Side chain replacements in a minibinder against a DUF5753 domain protein

The target is a DUF5753 domain-containing protein from Actinomycetes, possibly one domain of it: MGVDVVLVRVERKGTSPKRRHARQVAVVLDTQDRFARLCVSSSLPMLSRADPYGTLVLTRQETNQFVSEVEAESVRSEDPELKDLLGEVLGLARCCEAQEGSELRLEGD

The starting design is a 70-residue minibinder: SMNLSPRTRRRLARLYESHGRRTRAIRLWFAGEQRRGASPEAVAEYLRQKAEARRDFRRRKARILREAAQ

A model of the two together, with the target as the first chain:
């Protein structure tokens, strides 16, 4: 049970909206279930939406709130390994905020 | 929901365990790809395999619950 964090660039092929092409840019893997456990136990608006058995796609505005929540959790945590993982997650989320046409996906199992 | 038979609970437990092994294998494979500079094709395959595993899991879960209701 894990929740991987995926940065995706969505590109349009030609001028038709129907020809959208999603290109996955980067992944932070939750190999030790640390992020999944954080999400499942969280009462925060964006973290608590993660589905350990589904996919959640965040809009840019939702990603902004997600960044704030992950920052807060990183500050609270006393676990260095979780802090390191959350740093990687923040890296992807901040790239998503900076790149028009990008989206952040929380990919459960 | 809470009235699942011991047999049905055992079937669900096995399904969740099997699904967990499958998704762990996908994650471990992709971790290897990332160490080698994962190509766009490898990334797409990771997403495809995760989606396929989830569809199969959902289908099998629904079958178990449907049979338990018969």
């Amino acid at each position: 049970m894990g929740v991987d964090v995926v940065l995706v660039r969505v590109e349009r092929k030609g001028t038709s909206p129907k020809r959208r092409h999603a290109r996955q840019v980067a992944v932070v893997l939750d190999t030790q279930d640390r992020f999944a456990r954080l999400c499942v136990s969280s009462s925060l608006p964006m973290l608590s939406r993660a589905d350990p058995y589904g996919t959640l796609v965040l809009t840019r505005q939702e990603t902004n709130q997600f960044v704030s929540e992950v920052e807060a959790e990183s500050v609270r945590s006393e676990d260095p390994e979780l802090k390191d993982l959350l740093g990687e997650v923040l890296g992807l989320a901040r790239c998503c905020e900076a790149q028009e046409g990008s989206e952040l996906r929380l990919e459960g199992d | 929901s809470m009235n699942l038979s011991p047999r049905t609970r055992r079937r669900l437990a096995r399904l969740y365990e099997s699904h967990g092994r499958r998704t762990r294998a996908i994650r471990l494979w992709f971790a290897g790809e990332q160490r080698r500079g994962a190509s766009p094709e490898a990334v797409a395959e990771y997403l495809r395999q995760k989606a396929e595993a989830r569809r199969d899991f959902r289908r099998r879960k629904a079958r178990i619950l449907r049979e338990a209701a018969q």

The site on the target combines strand residues, including D4, V6, Q24, V27, L29, T55 and E107, with loop residues, including G2, D30, T31, Y53, G54, G108 and D109. It offers acidic groups, nonpolar side chains and backbone available for hydrogen bonding. The binder meets it with two helices, the first through residues from Y16 to Q34 and the second through residues from V43 to R58.

All structures and binding effects described here are predicted by computer, and none is measured in a laboratory. Each variant is compared with the reference, the best design so far, which at first is the starting design.

The first variant carries S18A. Binder S18, in the first helix, makes no stable contact with the target. With this replacement, predicted engagement with the target is preserved. Alanine makes no stable contact either, so the serine hydroxyl appears to add little. The reference is unchanged.

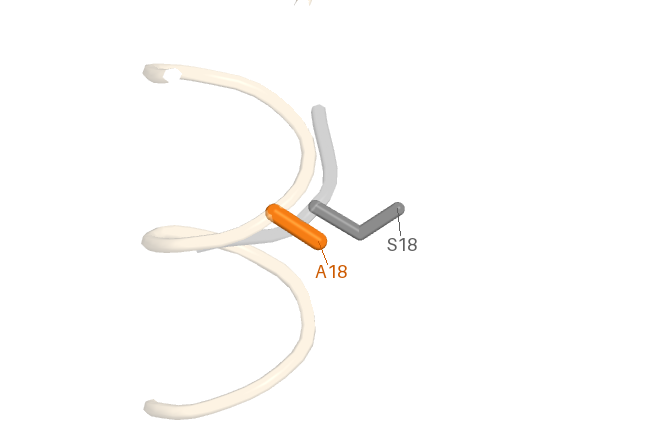
S18A, with no target residue near enough to draw; close-ups show the old side chain in gray, the new one in orange and target residues in blue. These views use one predicted model apiece and draw its polar contacts as dashes; the text goes by what most predictions agree on, which may be fewer bonds.

K50G removes a side chain from the second helix. The lysine forms a salt bridge with target D4 and hydrogen bonds to the backbone of E107 and G108. The replacement is predicted to leave the binder holding the target far less tightly, and it is dropped. The variant has no reliable modelled position on the target. Glycine supplies neither charge nor reach, and its flexibility may also loosen the helix.

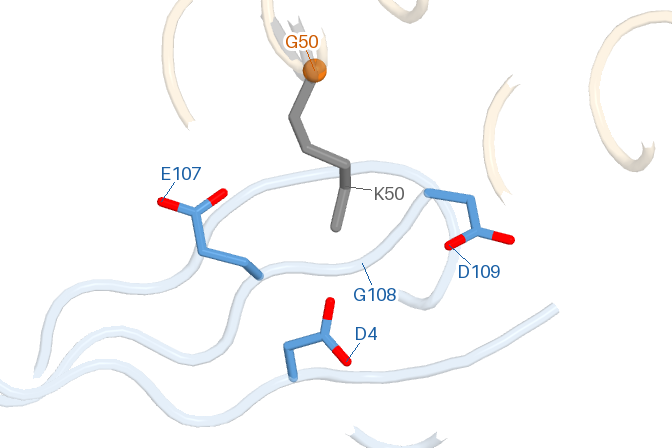
K50G, with the variant overlaid on the reference pose, near target D4, E107, G108 and D109.

Y46D lies one turn earlier in that helix. The tyrosine hydrogen bonds to target D4 and rests against L29. Versus the reference, this variant is predicted to be much the weaker binder, so Y46 stays. Its placement is too uncertain to read contacts from. Aspartate probably fails at both jobs, offering little nonpolar surface to L29 and bringing a negative charge toward D4.

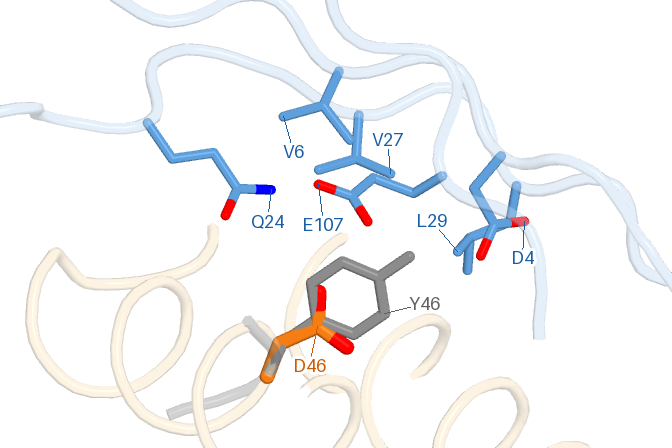
Y46D, overlaid on the reference pose, with target residues including D4, V27 and L29.

R54Y changes another residue of the second helix. The arginine lies against target G54, hydrogen bonds to T55 and the G108 backbone, and pairs with the charge of E107. What R54Y does, in the prediction, is sharply reduce binding, and it is discarded. No dependable arrangement of the complex emerges. A rigid, bulky ring may be unable to fit among these polar groups as a flexible side chain can.

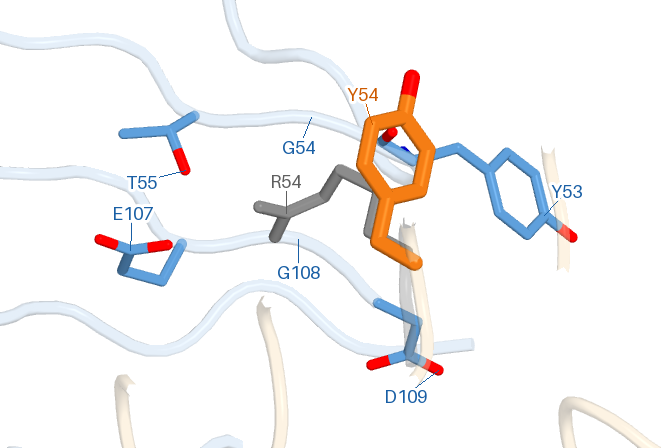
R54Y, overlaid on the reference pose, with target residues including G54, T55, E107 and G108.

H19P returns to the first helix, where the histidine touches target Y53 and D109 and hydrogen bonds to the D109 backbone. If the binder takes on H19P, its engagement is expected to be severely impaired, so H19 is kept. The modelled complex is again unreliable. Proline lacks the backbone NH that a helix needs, so the cause could be a distorted helix as well as the missing histidine contacts.

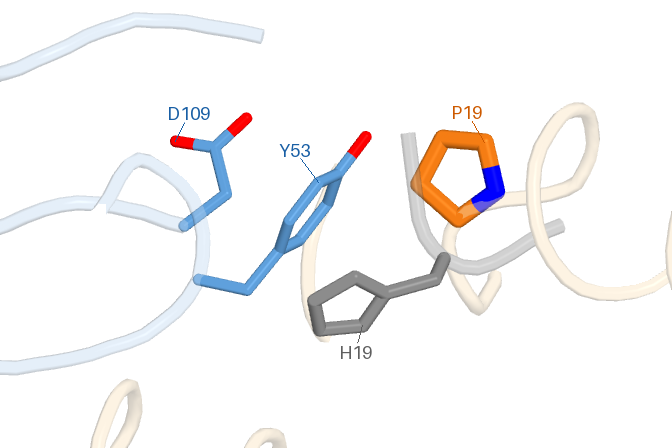
H19P, overlaid on the reference pose, beside target Y53 and D109.

A31R lengthens a first-helix residue that only grazes target L29. The replacement probably leaves the binder attached less tightly, according to the prediction, and is not kept. The arginine finds no lasting partner, although binder R58 gains a salt bridge with target D51. These contacts do not explain the decline.

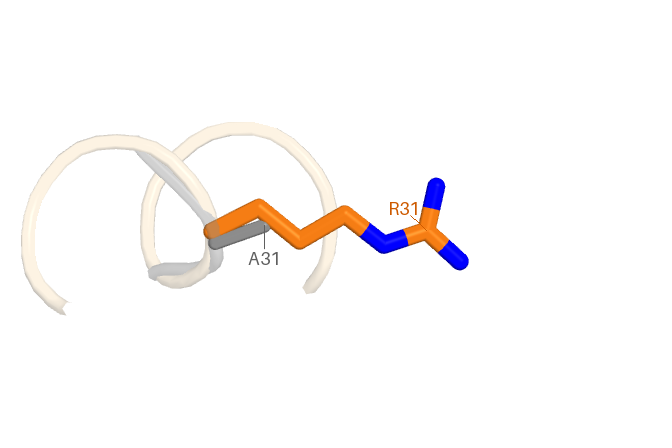
A31R, with the old binder overlaid on the new pose and no target residue near enough to draw.

R27G, also in the first helix, replaces an arginine that forms salt bridges with target D4 and D109 and lies against G2 and T31. Beside the reference, the variant is predicted to be a far weaker binder, and R27 remains. It cannot be placed on the target with confidence. The likely cause is the loss of a long, positive side chain spanning the two aspartates, perhaps compounded by a less stable helix.

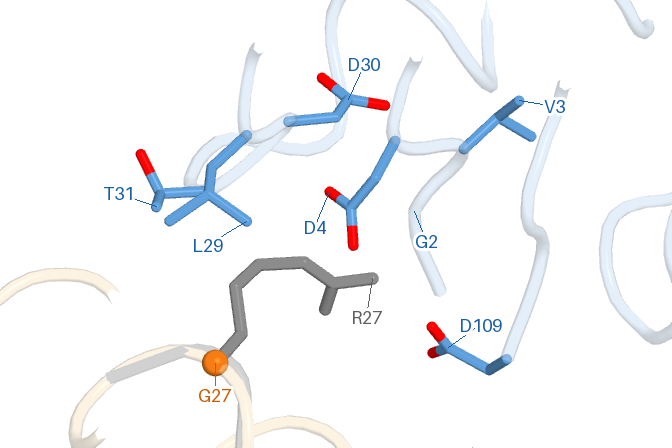
R27G, overlaid on the reference pose, with target residues including G2, D4, T31 and D109.

F30H swaps one ring for another in the first helix. The phenylalanine packs against target V27 and L29. The computed effect is to reduce binding, and the variant is set aside. Histidine only brushes L29. Binder R27 also loses contact with target T31, binder Q34 with the V27 backbone, and binder V43 with Q24. A polar ring seems a poor match for this greasy patch.

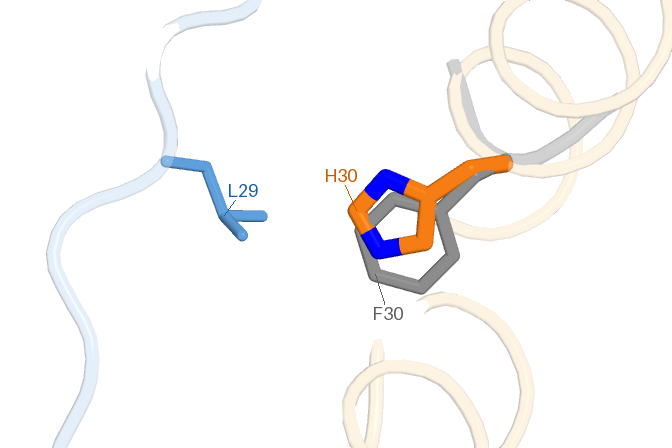
F30H, with the old binder overlaid on the new pose, beside target L29.

Q34F sits a turn further along. The glutamine hydrogen bonds to the backbone of target V27 and leans on L29. With Q34F, predicted engagement is impaired, so the reference stands. The phenylalanine makes no stable contact. Binder H19 and T23 lose interactions with target D109, and binder R27 trades D4 for D33. New contacts, from binder K50 to target D109 and binder R58 to D51, apparently do not compensate. The ring cannot make glutamine's hydrogen bond, which may help hold the helix in place.

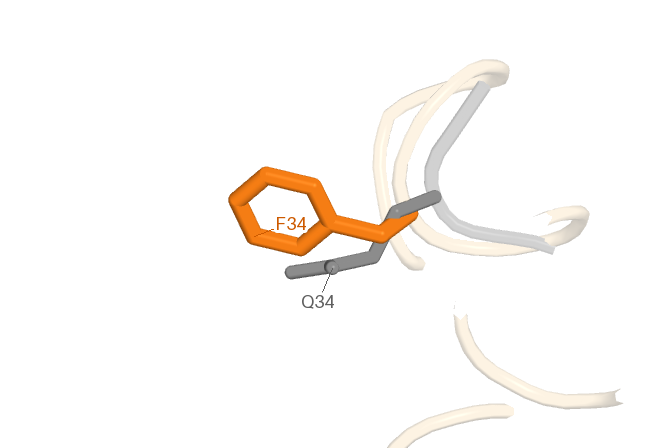
Q34F, with the old binder overlaid on the new pose and no target residue near enough to draw.

Q34N keeps the amide that meets the target's V27 backbone but shortens the side chain by one carbon. This is expected to leave the binder holding the target less tightly, and it too is dropped. Asparagine makes no stable contact, and the same interactions with target D109 and D4 disappear. Binder R27 turns to target D33 and the T31 backbone, while binder L47 meets D4. Taken with Q34F, this suggests that the position needs both a hydrogen-bonding group and enough length to deliver it.

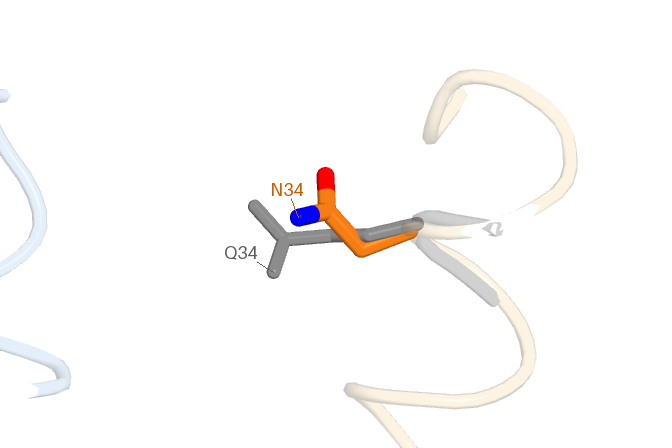
Q34N, with the old binder overlaid on the new pose and no target residue near enough to draw.

F30M puts a flexible chain in place of the ring that rests on target V27 and L29. Versus the reference, the F30M variant is predicted to be the stronger binder, and it becomes the new reference. Methionine packs against L29 without V27, and binder R27 gains contact with target D30. Unlike histidine, methionine keeps the position nonpolar, and its flexibility may let the neighboring residues settle better.

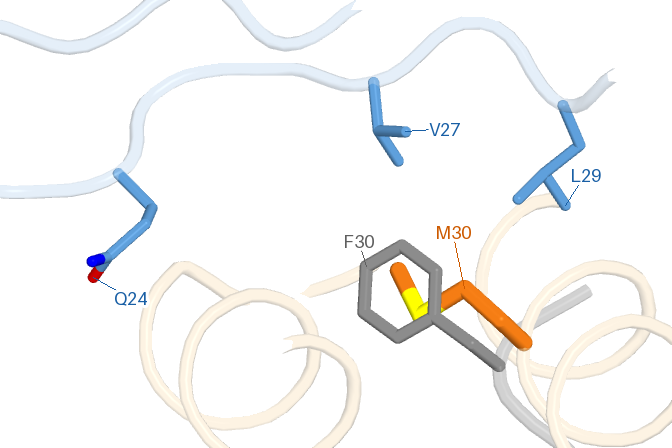
F30M beside target Q24, V27 and L29.

R27F is made on this new reference, where the arginine bridges target D4 and D109 and lies along L29, D30 and T31. Its predicted effect is to reduce binding, so R27 stays. Phenylalanine still packs against L29 and D30, but the salt bridges are gone. Binder H19, V43 and L47 lose contacts with target D109, Q24 and E107, respectively, while binder K50, R54 and R58 gain others. With glycine having failed too, it seems that bulk can do part of arginine's job but the charge also matters.

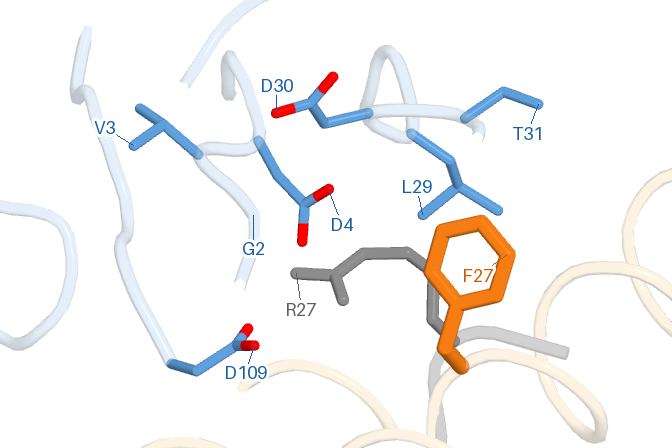
R27F with target residues including D4, L29, D30, T31 and D109.

R36A trims a first-helix arginine that has no stable contact with the target. If the binder takes on R36A, its engagement is expected to be preserved. Alanine likewise stays clear of the target, suggesting that a positive charge adds little without a partner. The reference is unchanged.

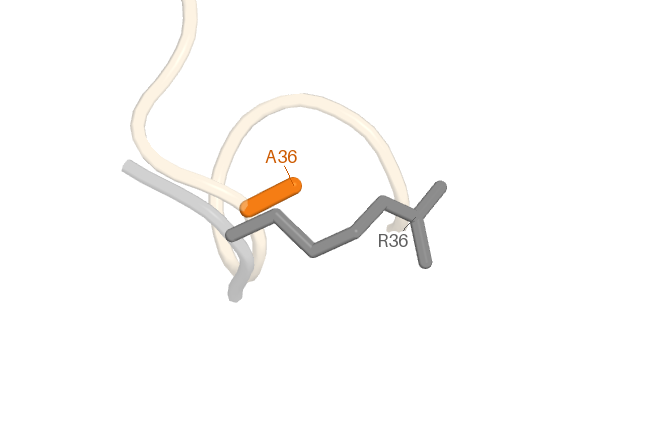
R36A, with no target residue near enough to draw.

A31E puts an acid in place of the alanine that grazes target L29. The prediction leaves the binder holding the target about as tightly, and the replacement is not adopted. Glutamate just brushes L29 and T31, while binder R27 loses its contact with target D30. The position appears peripheral, and the contacts do not show why glutamate is tolerated when arginine, on the earlier reference, is not.

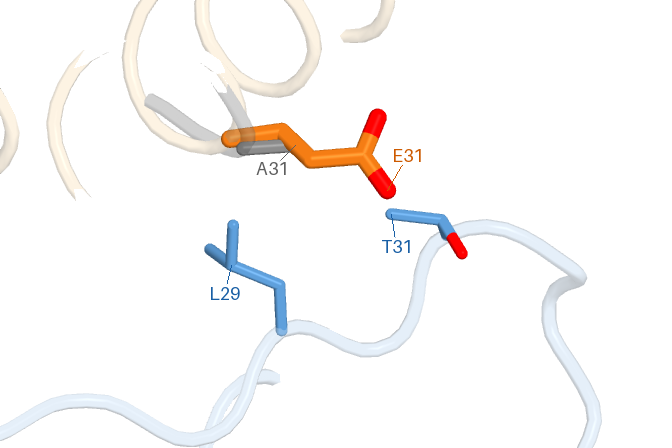
A31E beside target L29 and T31.

R54Q removes a charge from the second helix. In this reference, the arginine packs against target G54 and D109, hydrogen bonds to T55 and the G108 backbone, and forms a salt bridge with E107. The variant is predicted to be about as good a binder as the reference, which is retained. Glutamine keeps all of these contacts except the salt bridge. Binder R27 also loses contact with target D30, and binder K50 its salt bridge with D109. The charge at position 54 thus appears dispensable, which points to shape as tyrosine's problem.

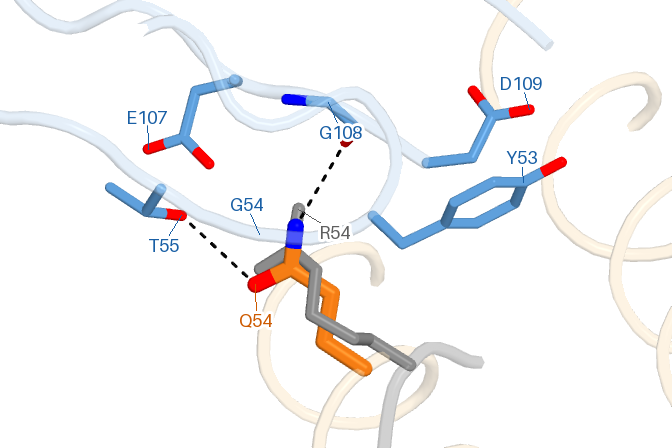
R54Q with target residues including G54, T55, E107, G108 and D109.

L47F enlarges a second-helix leucine that packs against target V6, Q24 and E107. What L47F does, as computed, is boost binding, and it joins F30M in the reference. Phenylalanine keeps V6 and Q24 and reaches V27 in place of E107. Binder R54 also gains a hydrogen bond to the backbone of target G54. The broad ring probably covers the nonpolar surface of the two valines better than leucine does.

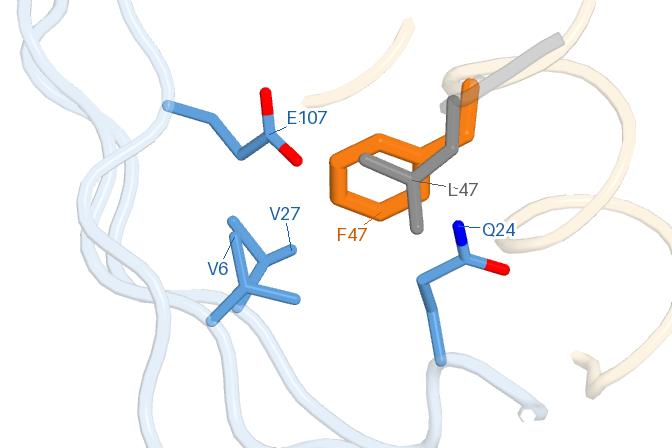
L47F beside target V6, Q24, V27 and E107.

R54N puts a short amide in place of the arginine, which now hydrogen bonds to target T55 and the backbone of G54, G108 and D109, as well as touching G54 and pairing with E107. With R54N, predicted engagement is roughly preserved, and the reference keeps R54. Asparagine only packs against D109, and binder H19, F57 and R58 lose their contacts with target Y53. The contacts do not explain why so much can go at so little cost. Even the hydrogen bonds at this position seem optional, provided the side chain fits.

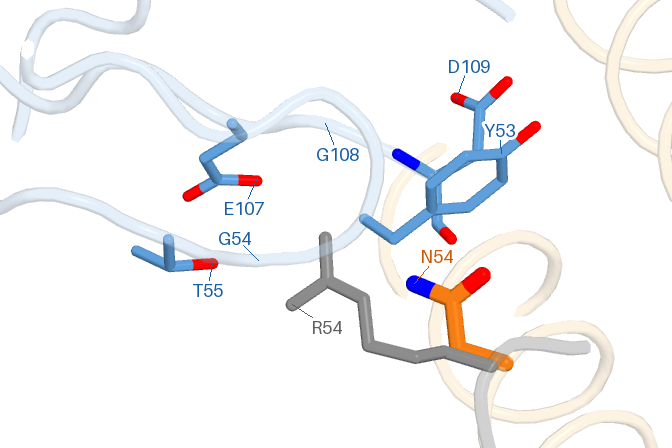
R54N with target residues including Y53, G54, T55, E107 and D109.

The best design overall carries F30M and L47F. It has a confidently modelled interface and is predicted to bind far better than the starting design.

Its sequence is: SMNLSPRTRRRLARLYESHGRRTRAIRLWMAGEQRRGASPEAVAEYFRQKAEARRDFRRRKARILREAAQ

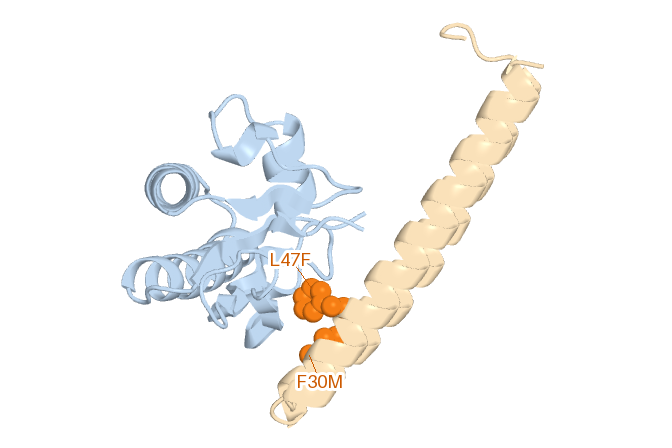
The final complex, with the target in pale blue, the binder in pale orange and the changed side chains, M30 and F47, as orange spheres.

For this target, the predictions favor a binder that serves both an acidic cluster and a nonpolar strand surface. Target D4 and D109 call for long, positive side chains at binder positions 27 and 50. Target V6, V27 and L29 suit a flexible, nonpolar methionine at binder position 30 and an aromatic ring at 47. Binder Y46 links the two regions, Q34 has the length to hydrogen bond to the target's V27 backbone, and H19 sits against target Y53 and D109. Binder position 54 accepts arginine, glutamine or asparagine, while positions 18 and 36 tolerate alanine.

The predictions argue against glycine or proline at the helical contact positions tried, an acid at binder position 46, a polar ring at 30, arginine at 31, a shorter side chain at 34, and aromatic rings in place of R27, Q34 or R54.